# Design review: a nanobody against a Fibrobacter protein

The target is a zinc/iron-chelating domain-containing protein from Fibrobacter.

Target sequence: MESYREYFPTKAFRVAEMRLATLLRAERDRLDAIAASLGRESAIGPDNLLEELPRIKDFTREYHRLFSEYLEAVLPQQPRPIQCRPACGNCCHHYPMSVEPFELVTLYCDLRGRNDLLDIMEACQVRSSLFSKFFETRRAEGGVPDQMDLDDYAEDKALHDYFSAWNPCPFSDKKGDCTVYPLRPVSCRMYFSETDPKFCTPEHLQTPENDSYIVYLPDSIEDAVYGISEHYALLDLPESYFGGLLAVNRFEGLIGENRE

Starting nanobody, numbered sequentially along the chain: DVQLVESGGGLVQAGGSLRLSCAASGFTFKFYDMYWGRQAPGKGREWVSGIRSGDGSTYYASSVKGRFTISRDNAKNTLYLQMNNLKPEDTALYYCATRRRRFFPGVRRKVYWGQGTQVTVSS

Co-folded model of the target and the binder:
Amino acid sequence: MESYREYFPTKAFRVAEMRLATLLRAERDRLDAIAASLGRESAIGPDNLLEELPRIKDFTREYHRLFSEYLEAVLPQQPRPIQCRPACGNCCHHYPMSVEPFELVTLYCDLRGRNDLLDIMEACQVRSSLFSKFFETRRAEGGVPDQMDLDDYAEDKALHDYFSAWNPCPFSDKKGDCTVYPLRPVSCRMYFSETDPKFCTPEHLQTPENDSYIVYLPDSIEDAVYGISEHYALLDLPESYFGGLLAVNRFEGLIGENRE
Amino acid sequence: DVQLVESGGGLVQAGGSLRLSCAASGFTFKFYDMYWGRQAPGKGREWVSGIRSGDGSTYYASSVKGRFTISRDNAKNTLYLQMNNLKPEDTALYYCATRRRRFFPGVRRKVYWGQGTQVTVSS
């Protein structure tokens, strides 16, 4: 089943792509220079994380803003309008993967100032532990049809198991609104449905009633994002949302109070 | 754009060896998992072997395990497949591939394929 959508290089698309590319190149150049001055391959580590926070936050916010402009160029090209509405939280029951370290650090700085930080971290721990349990269970089962990559297969099945368990996102409020909406990682911003959102549920995930899809970044942009994220390798952050936030919490003593 | 160009195929007798190469361009090779697939005449495409970025761990289809060795040279942006003790059933068009990251269950990872290189094993 293909859940990817094609798009054409309209003027709006080319402008959005160019602006993303320009931002990412500037950030990569900045990080490369820091790594070179420190005689290492990665620019960001525990030793300079606090000093770098303002620029990491500014970069991340601009990256998210330009991703939104990119979506505005791609979504109108689709054959049907999206049916996603404010406060629809069904896809937020997925376990978000492929979250970048600069996204995790930036979001954690905002969470650190909230009075419910400990409750949020406990919720992240529960969800991360649950996913890990599903992954290990599926890995132990084996039985990978037509493929040898047991971990890739186990990951796909664990993601389905997690969605089937139907856990609300720790950041969903009682109304279904995301309490960190402006700071959502790209993986929380790229999923859309052309069908009624009531079908964005485990029982319809692979049925004709669910016509949902994801919007990829262009290959060159995704590659540039990887190049930036490699500069954070010394922080040893998992790529997952909830596991990643727990890992950033290790540095809370280095990340000063965020009073912005 | 992602480009994958395979080479090293040819005609070989059963029991022989071949080494396939895949030259990659258009992306930062060291960030991506790499794969070999093949398609025998009249059959669907199947995965043969893979090698992860990062730690370089490898995996193999049961039909080739112990006979084939995948490797990568990140400095040369090149993927390799050493094929030993070749059998007639290994006859196929061999493809180099890479995949995008996974985000959601049931959504197949987008796969980028090369044009393929023919391996023919005579009995």
């Amino acid at each position: 089943m293909e859940s990817y959508r094609e798009y054409f290089p309209t003027k709006a698309f080319r402008v959005a792509e160019m602006r993303l590319a320009t931002l990412l190149r500037a950030e990569r150049d900045r990080l490369d220079a820091i790594a070179a001055s420190l005689g290492r391959e990665s620019a960001i580590g525990p030793d300079n994380l606090l000093e770098e926070l303002p620029r990491i936050k500014d970069f991340t916010r601009e990256y998210h803003r330009l991703f939104s402009e990119y979506l505005e160029a791609v979504l109108p090209q689709q054959p049907r309008p999206i049916q996603c509405r404010p406060a629809c939280g069904n896809c937020c029951h997925h376990y978000p993967m492929s979250v970048e370290p600069f996204e995790l650090v930036t979001l954690y700085c905002d969470l650190r100032g909230r009075n419910d930080l400990l409750d949020i971290m406990e919720a992240c721990q529960v969800r991360s532990s649950l996913f890990s349990k599903f992954f290990e269970t599926r890995r132990a089962e084996g039985g990978v049809p037509d493929q040898m990559d047991l971990d890739d297969y186990a990951e796909d099945k664990a993601l389905h198991d997690y969605f089937s368990a139907w856990n609300p996102c720790p950041f969903s409020d009682k109304k279904g609104d995301c309490t960190v909406y402006p700071l959502r990682p790209v993986s929380c911003r790229m999923y859309f449905s052309e069908t009624d959102p009531k079908f964005c549920t485990p029982e319809h995930l692979q049925t004709p009633e669910n016509d949902s899809y994801i919007v990829y970044l262009p290959d060159s942009i995704e590659d540039a994002v990887y190049g930036i994220s490699e500069h954070y390798a010394l922080l040893d952050l998992p790529e997952s949302y909830f596991g990643g936030l727990l890992a950033v919490n290790r540095f809370e003593g280095l990340i000063g109070e965020n009073r912005e | 754009d992602v480009q994958l160009v395979e080479s090293g195929g040819g005609l070989v007798q059963a029991g022989g060896s071949l080494r396939l190469s895949c030259a990659a361009s258009g992306f930062t090779f060291k960030f991506y998992d790499m794969y070999w697939g093949r398609q025998a005449p009249g059959k669907g495409r199947e995965w043969v072997s893979g090698i992860r970025s990062g730690d370089g761990s490898t995996y193999y289809a049961s039909s080739v395990k112990g006979r084939f060795t995948i490797s990568r040279d990140n400095a040369k942006n090149t993927l390799y497949l050493q094929m030993n003790n070749l059998k007639p059933e290994d006859t196929a068009l061999y493809y180099c591939a890479t995949r995008r990251r996974r985000f959601f269950p049931g959504v197949r990872r987008k796969v980028y394929w090369g044009q393929g290189t023919q391996v023919t094993v005579s009995s």

All structures and binding effects here are computed rather than measured, and may be mistaken.

## Round 1: R100D

Predicted binding deteriorates sharply after R100D. In the starting design, CDR3 residue R100 rests against target Y216, hydrogen-bonds to the L217 backbone and forms salt bridges with D219 and E222. The mutant cannot be placed reliably, but aspartate would probably repel those acidic partners. The starting design remains the baseline.

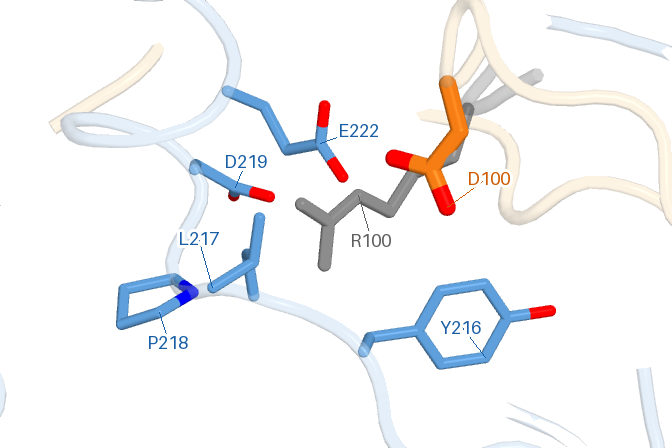
R100D near target Y216, L217, D219 and E222, with the old side chain gray, the new one orange and target residues blue. In every panel, a dashed line is a polar contact in that particular model; the discussion ignores those that don't recur across predictions.

## Round 2: Y32N and Y59W

Introduce Y32N and Y59W, and the prediction is a decline in binding. Binder Y32 hydrogen-bonds to target D223 and touches Y226, while binder Y59 lies against target M148 and D149. Asparagine may be too short, or tryptophan too bulky, but the mutant's position is uncertain and neither mutation is isolated. Both are dropped.

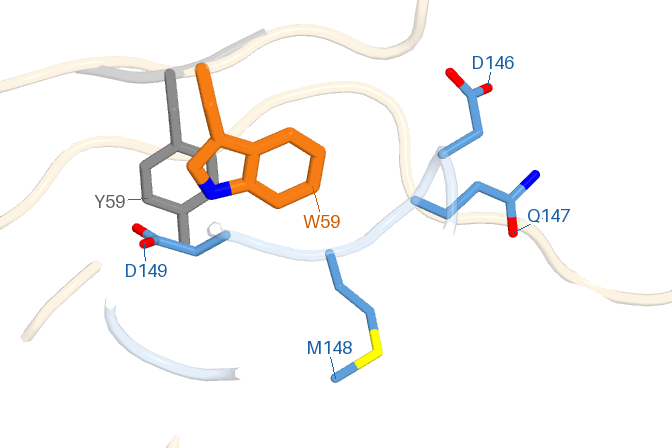
Y59W beside target D146, Q147, M148 and D149.

## Round 3: R99Y, R101E and R109D

On this prediction, R99Y, R101E and R109D would make binding much weaker. Binder R99 and R109 pair with target D152, and binder R101 forms a salt bridge with target E100 while contacting S98 and Y226. No dependable complex emerges, plausibly because so much positive charge is removed or reversed opposite an acidic surface. The baseline stands.

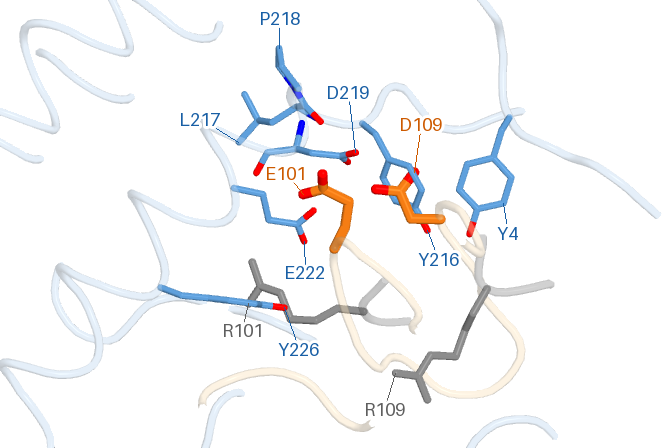
R101E and R109D, overlaid on the baseline pose, with target Y4, Y216, D219, E222 and Y226.

## Round 4: R108E

The R108E mutant is expected to bind the target more avidly than the baseline. Both arginine and glutamate hydrogen-bond to target Y4 through their backbone, which may be why the charge can be reversed here. Binder F104 gains a contact with target S187, though the contacts do not clearly explain the improvement. R108E joins the baseline.

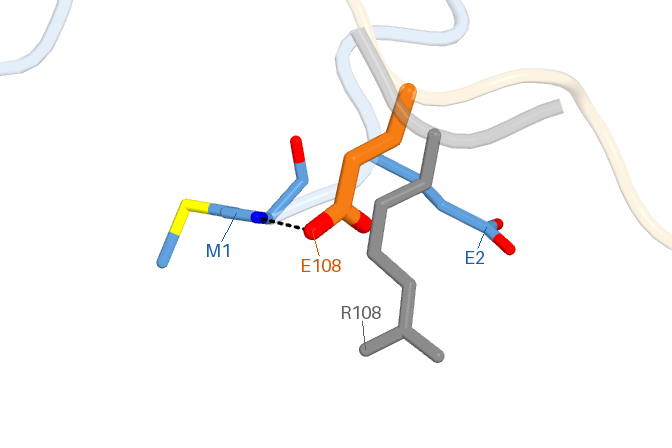
R108E near target M1 and E2.

## Round 5: V107W

With V107W, the modelled binder may well bind about as before. Valine touches target I214, whereas tryptophan also reaches S3, Y191, S212 and Y213. Nearby CDR3 residues gain contacts too, but binder R101 loses the salt bridge it makes with target E239 in the current baseline. These changes may offset each other, and V107 stays.

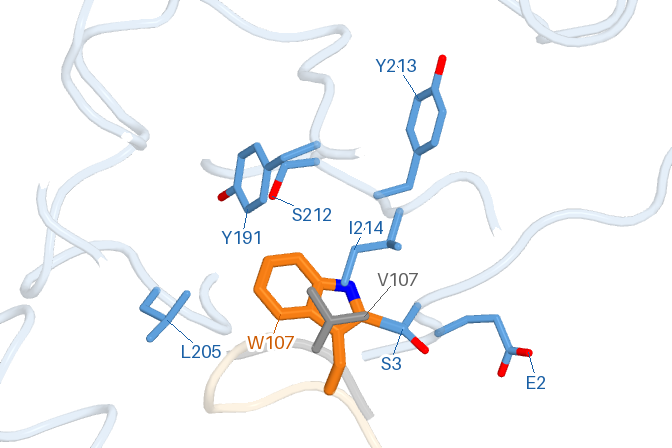
V107W among target S3, Y191, S212, Y213 and I214.

## Round 6: Y32R, R101Y and E108W

Computed binding after Y32R, R101Y and E108W deteriorates greatly. The mutations remove the tyrosine that hydrogen-bonds to target D223 and the arginine that pairs with target E239. The backbone bond from binder position 108 could in principle survive. Without a trustworthy arrangement, the loss cannot be apportioned, and none of the mutations is kept.

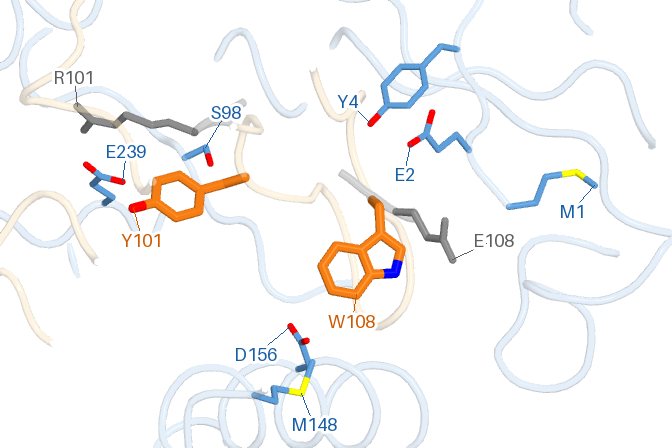
R101Y and E108W, overlaid on the baseline pose, with target M1, E2, Y4 and E239.

## Round 7: F31Y, Y32F and F103W

Introducing F31Y, Y32F and F103W brings a steep decline in predicted binding. Binder F31 lies along target Y226, G227 and E230, and binder F103 touches target M97 while its backbone bonds to S98. The mutant's contacts are unresolved. Crowding by the larger side chains, or loss of the binder Y32 hydroxyl facing target D223, could be responsible. The baseline is unchanged.

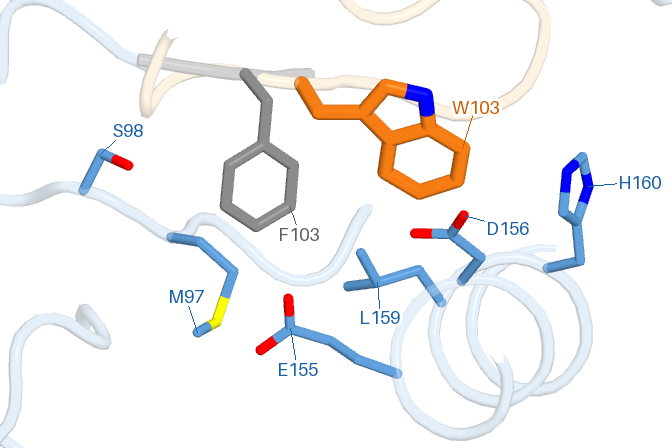
F103W near target M97, S98, E155, D156 and L159.

## Round 8: F103N and F104V

On this prediction, F103N and F104V would make binding stronger. Binder N103 keeps the contacts with target M97 and S98 and adds a hydrogen bond to E155, suggesting that a polar group suits this spot. Binder V104 still touches target I214 but exchanges S187 and M190 for Y191 and Y216.

Elsewhere, binder P105 gains target M97, and binder R100 loses its bond to the target L217 backbone. Both mutations enter the baseline and share the credit.

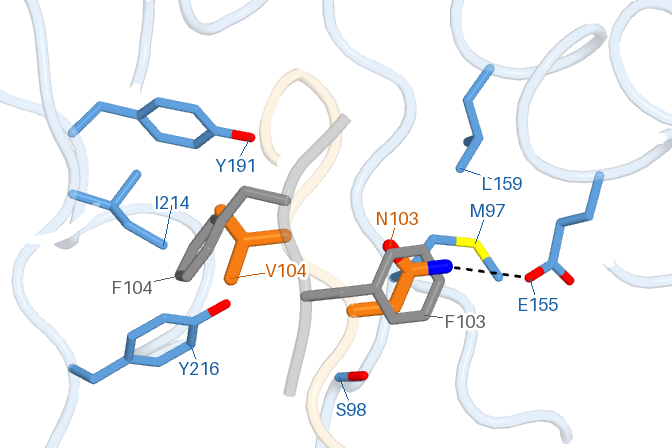
F103N and F104V with target M97, S98, E155, Y191, I214 and Y216.

## Round 9: R101Y

The R101Y mutant is expected to bind far less avidly than the baseline. Binder R101 here leans on target Y226 and forms salt bridges with E230 and E239. The mutant has no well-defined placement. Tyrosine might preserve the packing but cannot supply the charge, so this single mutation suggests that the ionic pairing matters. R101 stays.

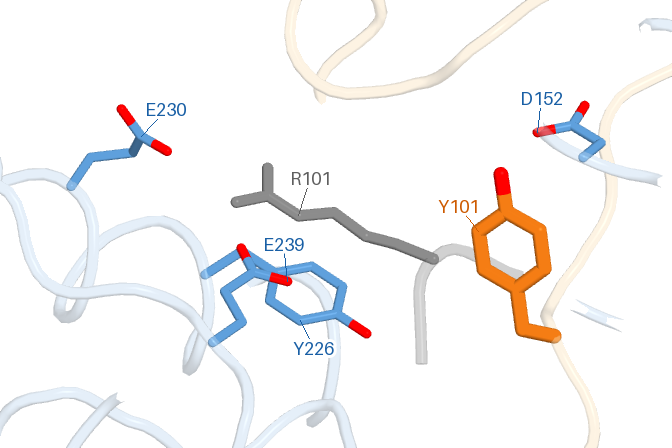
R101Y, overlaid on the baseline pose, with target D152, Y226, E230 and E239.

## Round 10: F31W, R100G and R101G

With F31W, R100G and R101G, the modelled binder may well bind much less avidly. The glycines remove side chains that touch target Y216 and Y226 and pair with D219, E230 and E239, and they probably loosen CDR3. The resulting complex is too uncertain to show how binder W31 fits. All three are discarded.

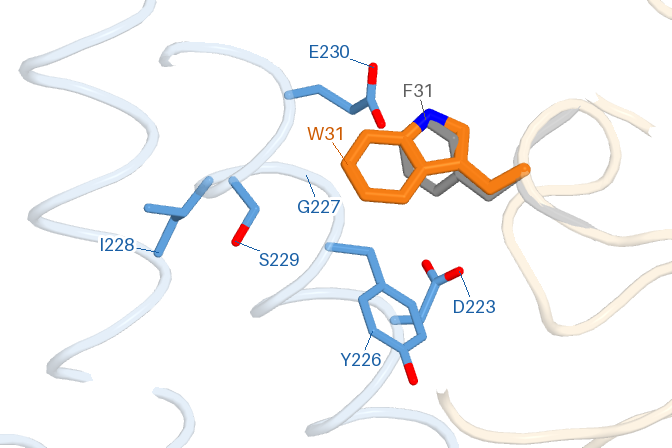
F31W, overlaid on the baseline pose, beside target D223, Y226, G227 and E230.

## Round 11: R100K, N103R and K110P

Predicted binding improves after R100K, N103R and K110P. Binder K100 preserves the contact with target Y216 and the salt bridge to D219. Binder R103 replaces a hydrogen bond to target E155 with salt bridges to D152, E155 and D156. Binder P110 retains target Y4, adds Y216 and may stiffen the loop.

The added charge pairing is a plausible explanation, although no mutation is tested alone. Possible costs are lost packing at binder P105 and Y112, and the approach of binder D33 to the like-charged target D152. All three mutations join the baseline.

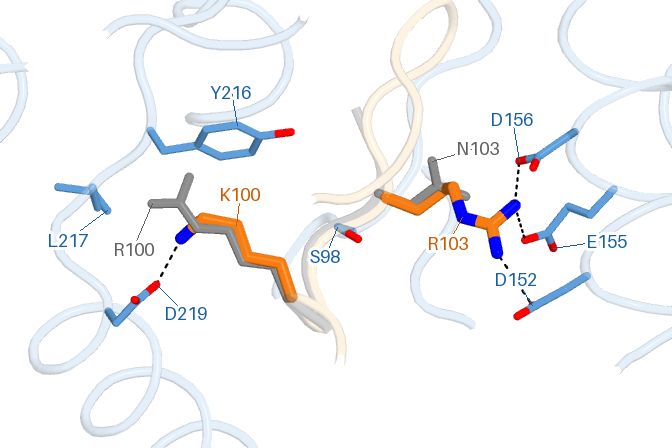
N103R and R100K with target D152, E155, D156, Y216 and D219.

## Round 12: F31H, R52Y and Y59R

Introduce F31H, R52Y and Y59R, and computed binding declines. Binder H31 keeps target Y226 and hydrogen-bonds to E230, but gives up packing against G227 and E230. Binder Y52 only grazes target D151, leaving the salt bridge with target D149 to binder R59, which loses target M148. Despite new contacts from binder W47 and R99, the lost aromatic packing may outweigh the gains. The baseline holds.

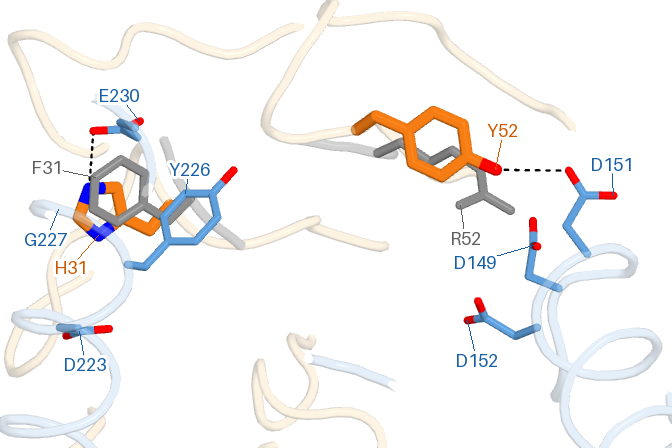
F31H and R52Y with target D149, D151, Y226, G227 and E230.

## Round 13: R102W

On this prediction, R102W would make binding weaker. In the baseline, binder R102 sits among target S98, M190, Y216 and E222, hydrogen-bonding to S187 and the S98 backbone and forming a salt bridge with E222. Tryptophan occupies much the same site and reaches target V186 and L217, but loses those polar side-chain interactions. Binder K100 picks up target E222, apparently without compensating. R102 is retained.

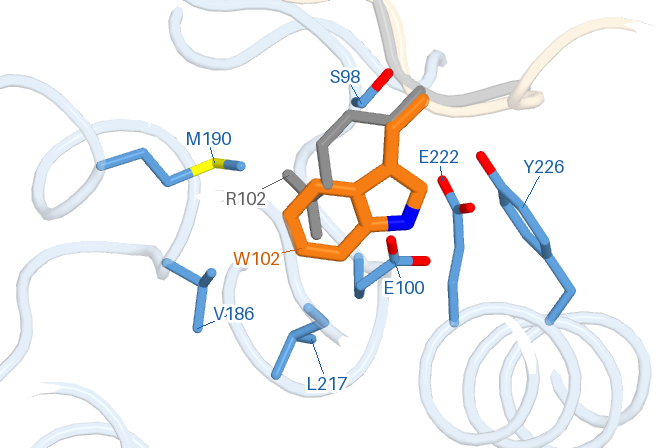
R102W among target S98, V186, M190, L217, E222 and Y226.

## Round 14: Y35M and P110F

The mutant carrying Y35M and P110F is expected to bind less avidly than the baseline. Binder Y35 only brushes target D152, and methionine makes no consistent contact. Binder F110 keeps target Y4 but loses Y216. Binder Y32 also loses target D223 and Y226, so the pair may disturb how the loops sit. Neither is kept.

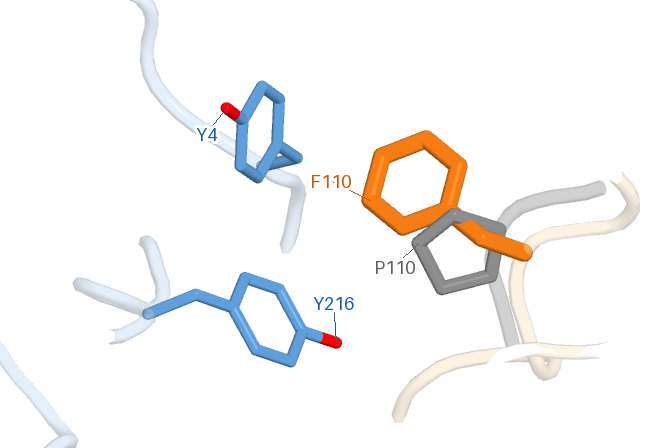
P110F beside target Y4 and Y216.

## Round 15: R101Y, R102M and R103T

With R101Y, R102M and R103T, the modelled binder may well bind far less avidly. These arginines pair respectively with target E239, target E222 and the target's D152, E155 and D156 cluster. The mutant cannot be positioned with confidence, but none of its neutral replacements can form those salt bridges, a likely cause of the loss. The baseline remains.

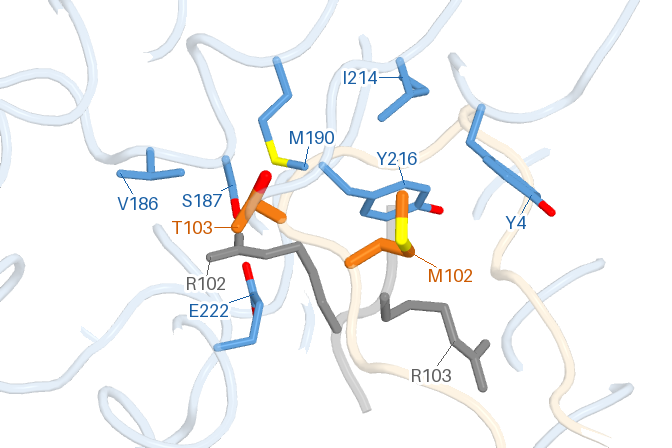
R102M and R103T, overlaid on the baseline pose, with target S187, M190, Y216 and E222.

## The best design

The round 11 design ranks highest, differing from the start by R100K, F103R, F104V, R108E and K110P. Its predicted binding is far better than the starting design's, with moderate confidence in the interface.

Final sequence: DVQLVESGGGLVQAGGSLRLSCAASGFTFKFYDMYWGRQAPGKGREWVSGIRSGDGSTYYASSVKGRFTISRDNAKNTLYLQMNNLKPEDTALYYCATRKRRRVPGVERPVYWGQGTQVTVSS

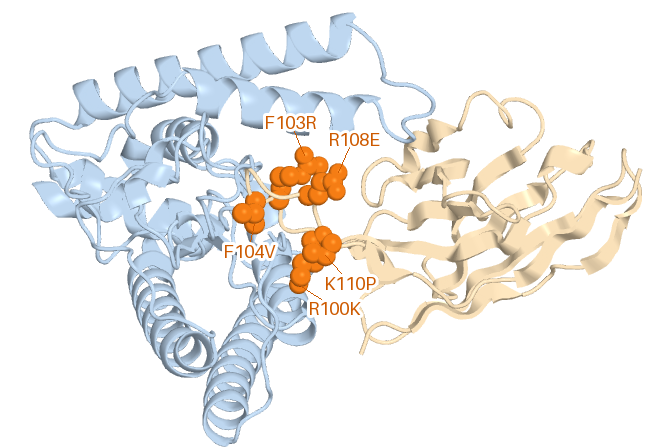
The final complex, with the target pale blue, the binder pale orange and side chains that differ from the start as orange spheres.

## What this target wants from a binder

The predictions favor a positively charged CDR3 facing the target's acidic helices. Single mutations support arginine at binder positions 101 and 102 and argue against an acid at 100, where lysine or arginine pairs with target D219. Combined mutations support arginine at 103, facing target D152, E155 and D156, along with compact nonpolar residues: valine at 104 and proline at 110. Positive charge is not favored everywhere, since glutamate outranks arginine at binder position 108.

Outside CDR3, the predictions favor keeping binder F31 and Y32 against the target helix bearing D223 and Y226, and binder R52 and Y59 near target D149, although this evidence comes only from grouped mutations. They argue most strongly against removing or reversing the charges at binder positions 100 to 103. Extra bulk offers no evident substitute: tryptophan leaves predicted binding about the same at 107 and weakens it at 102.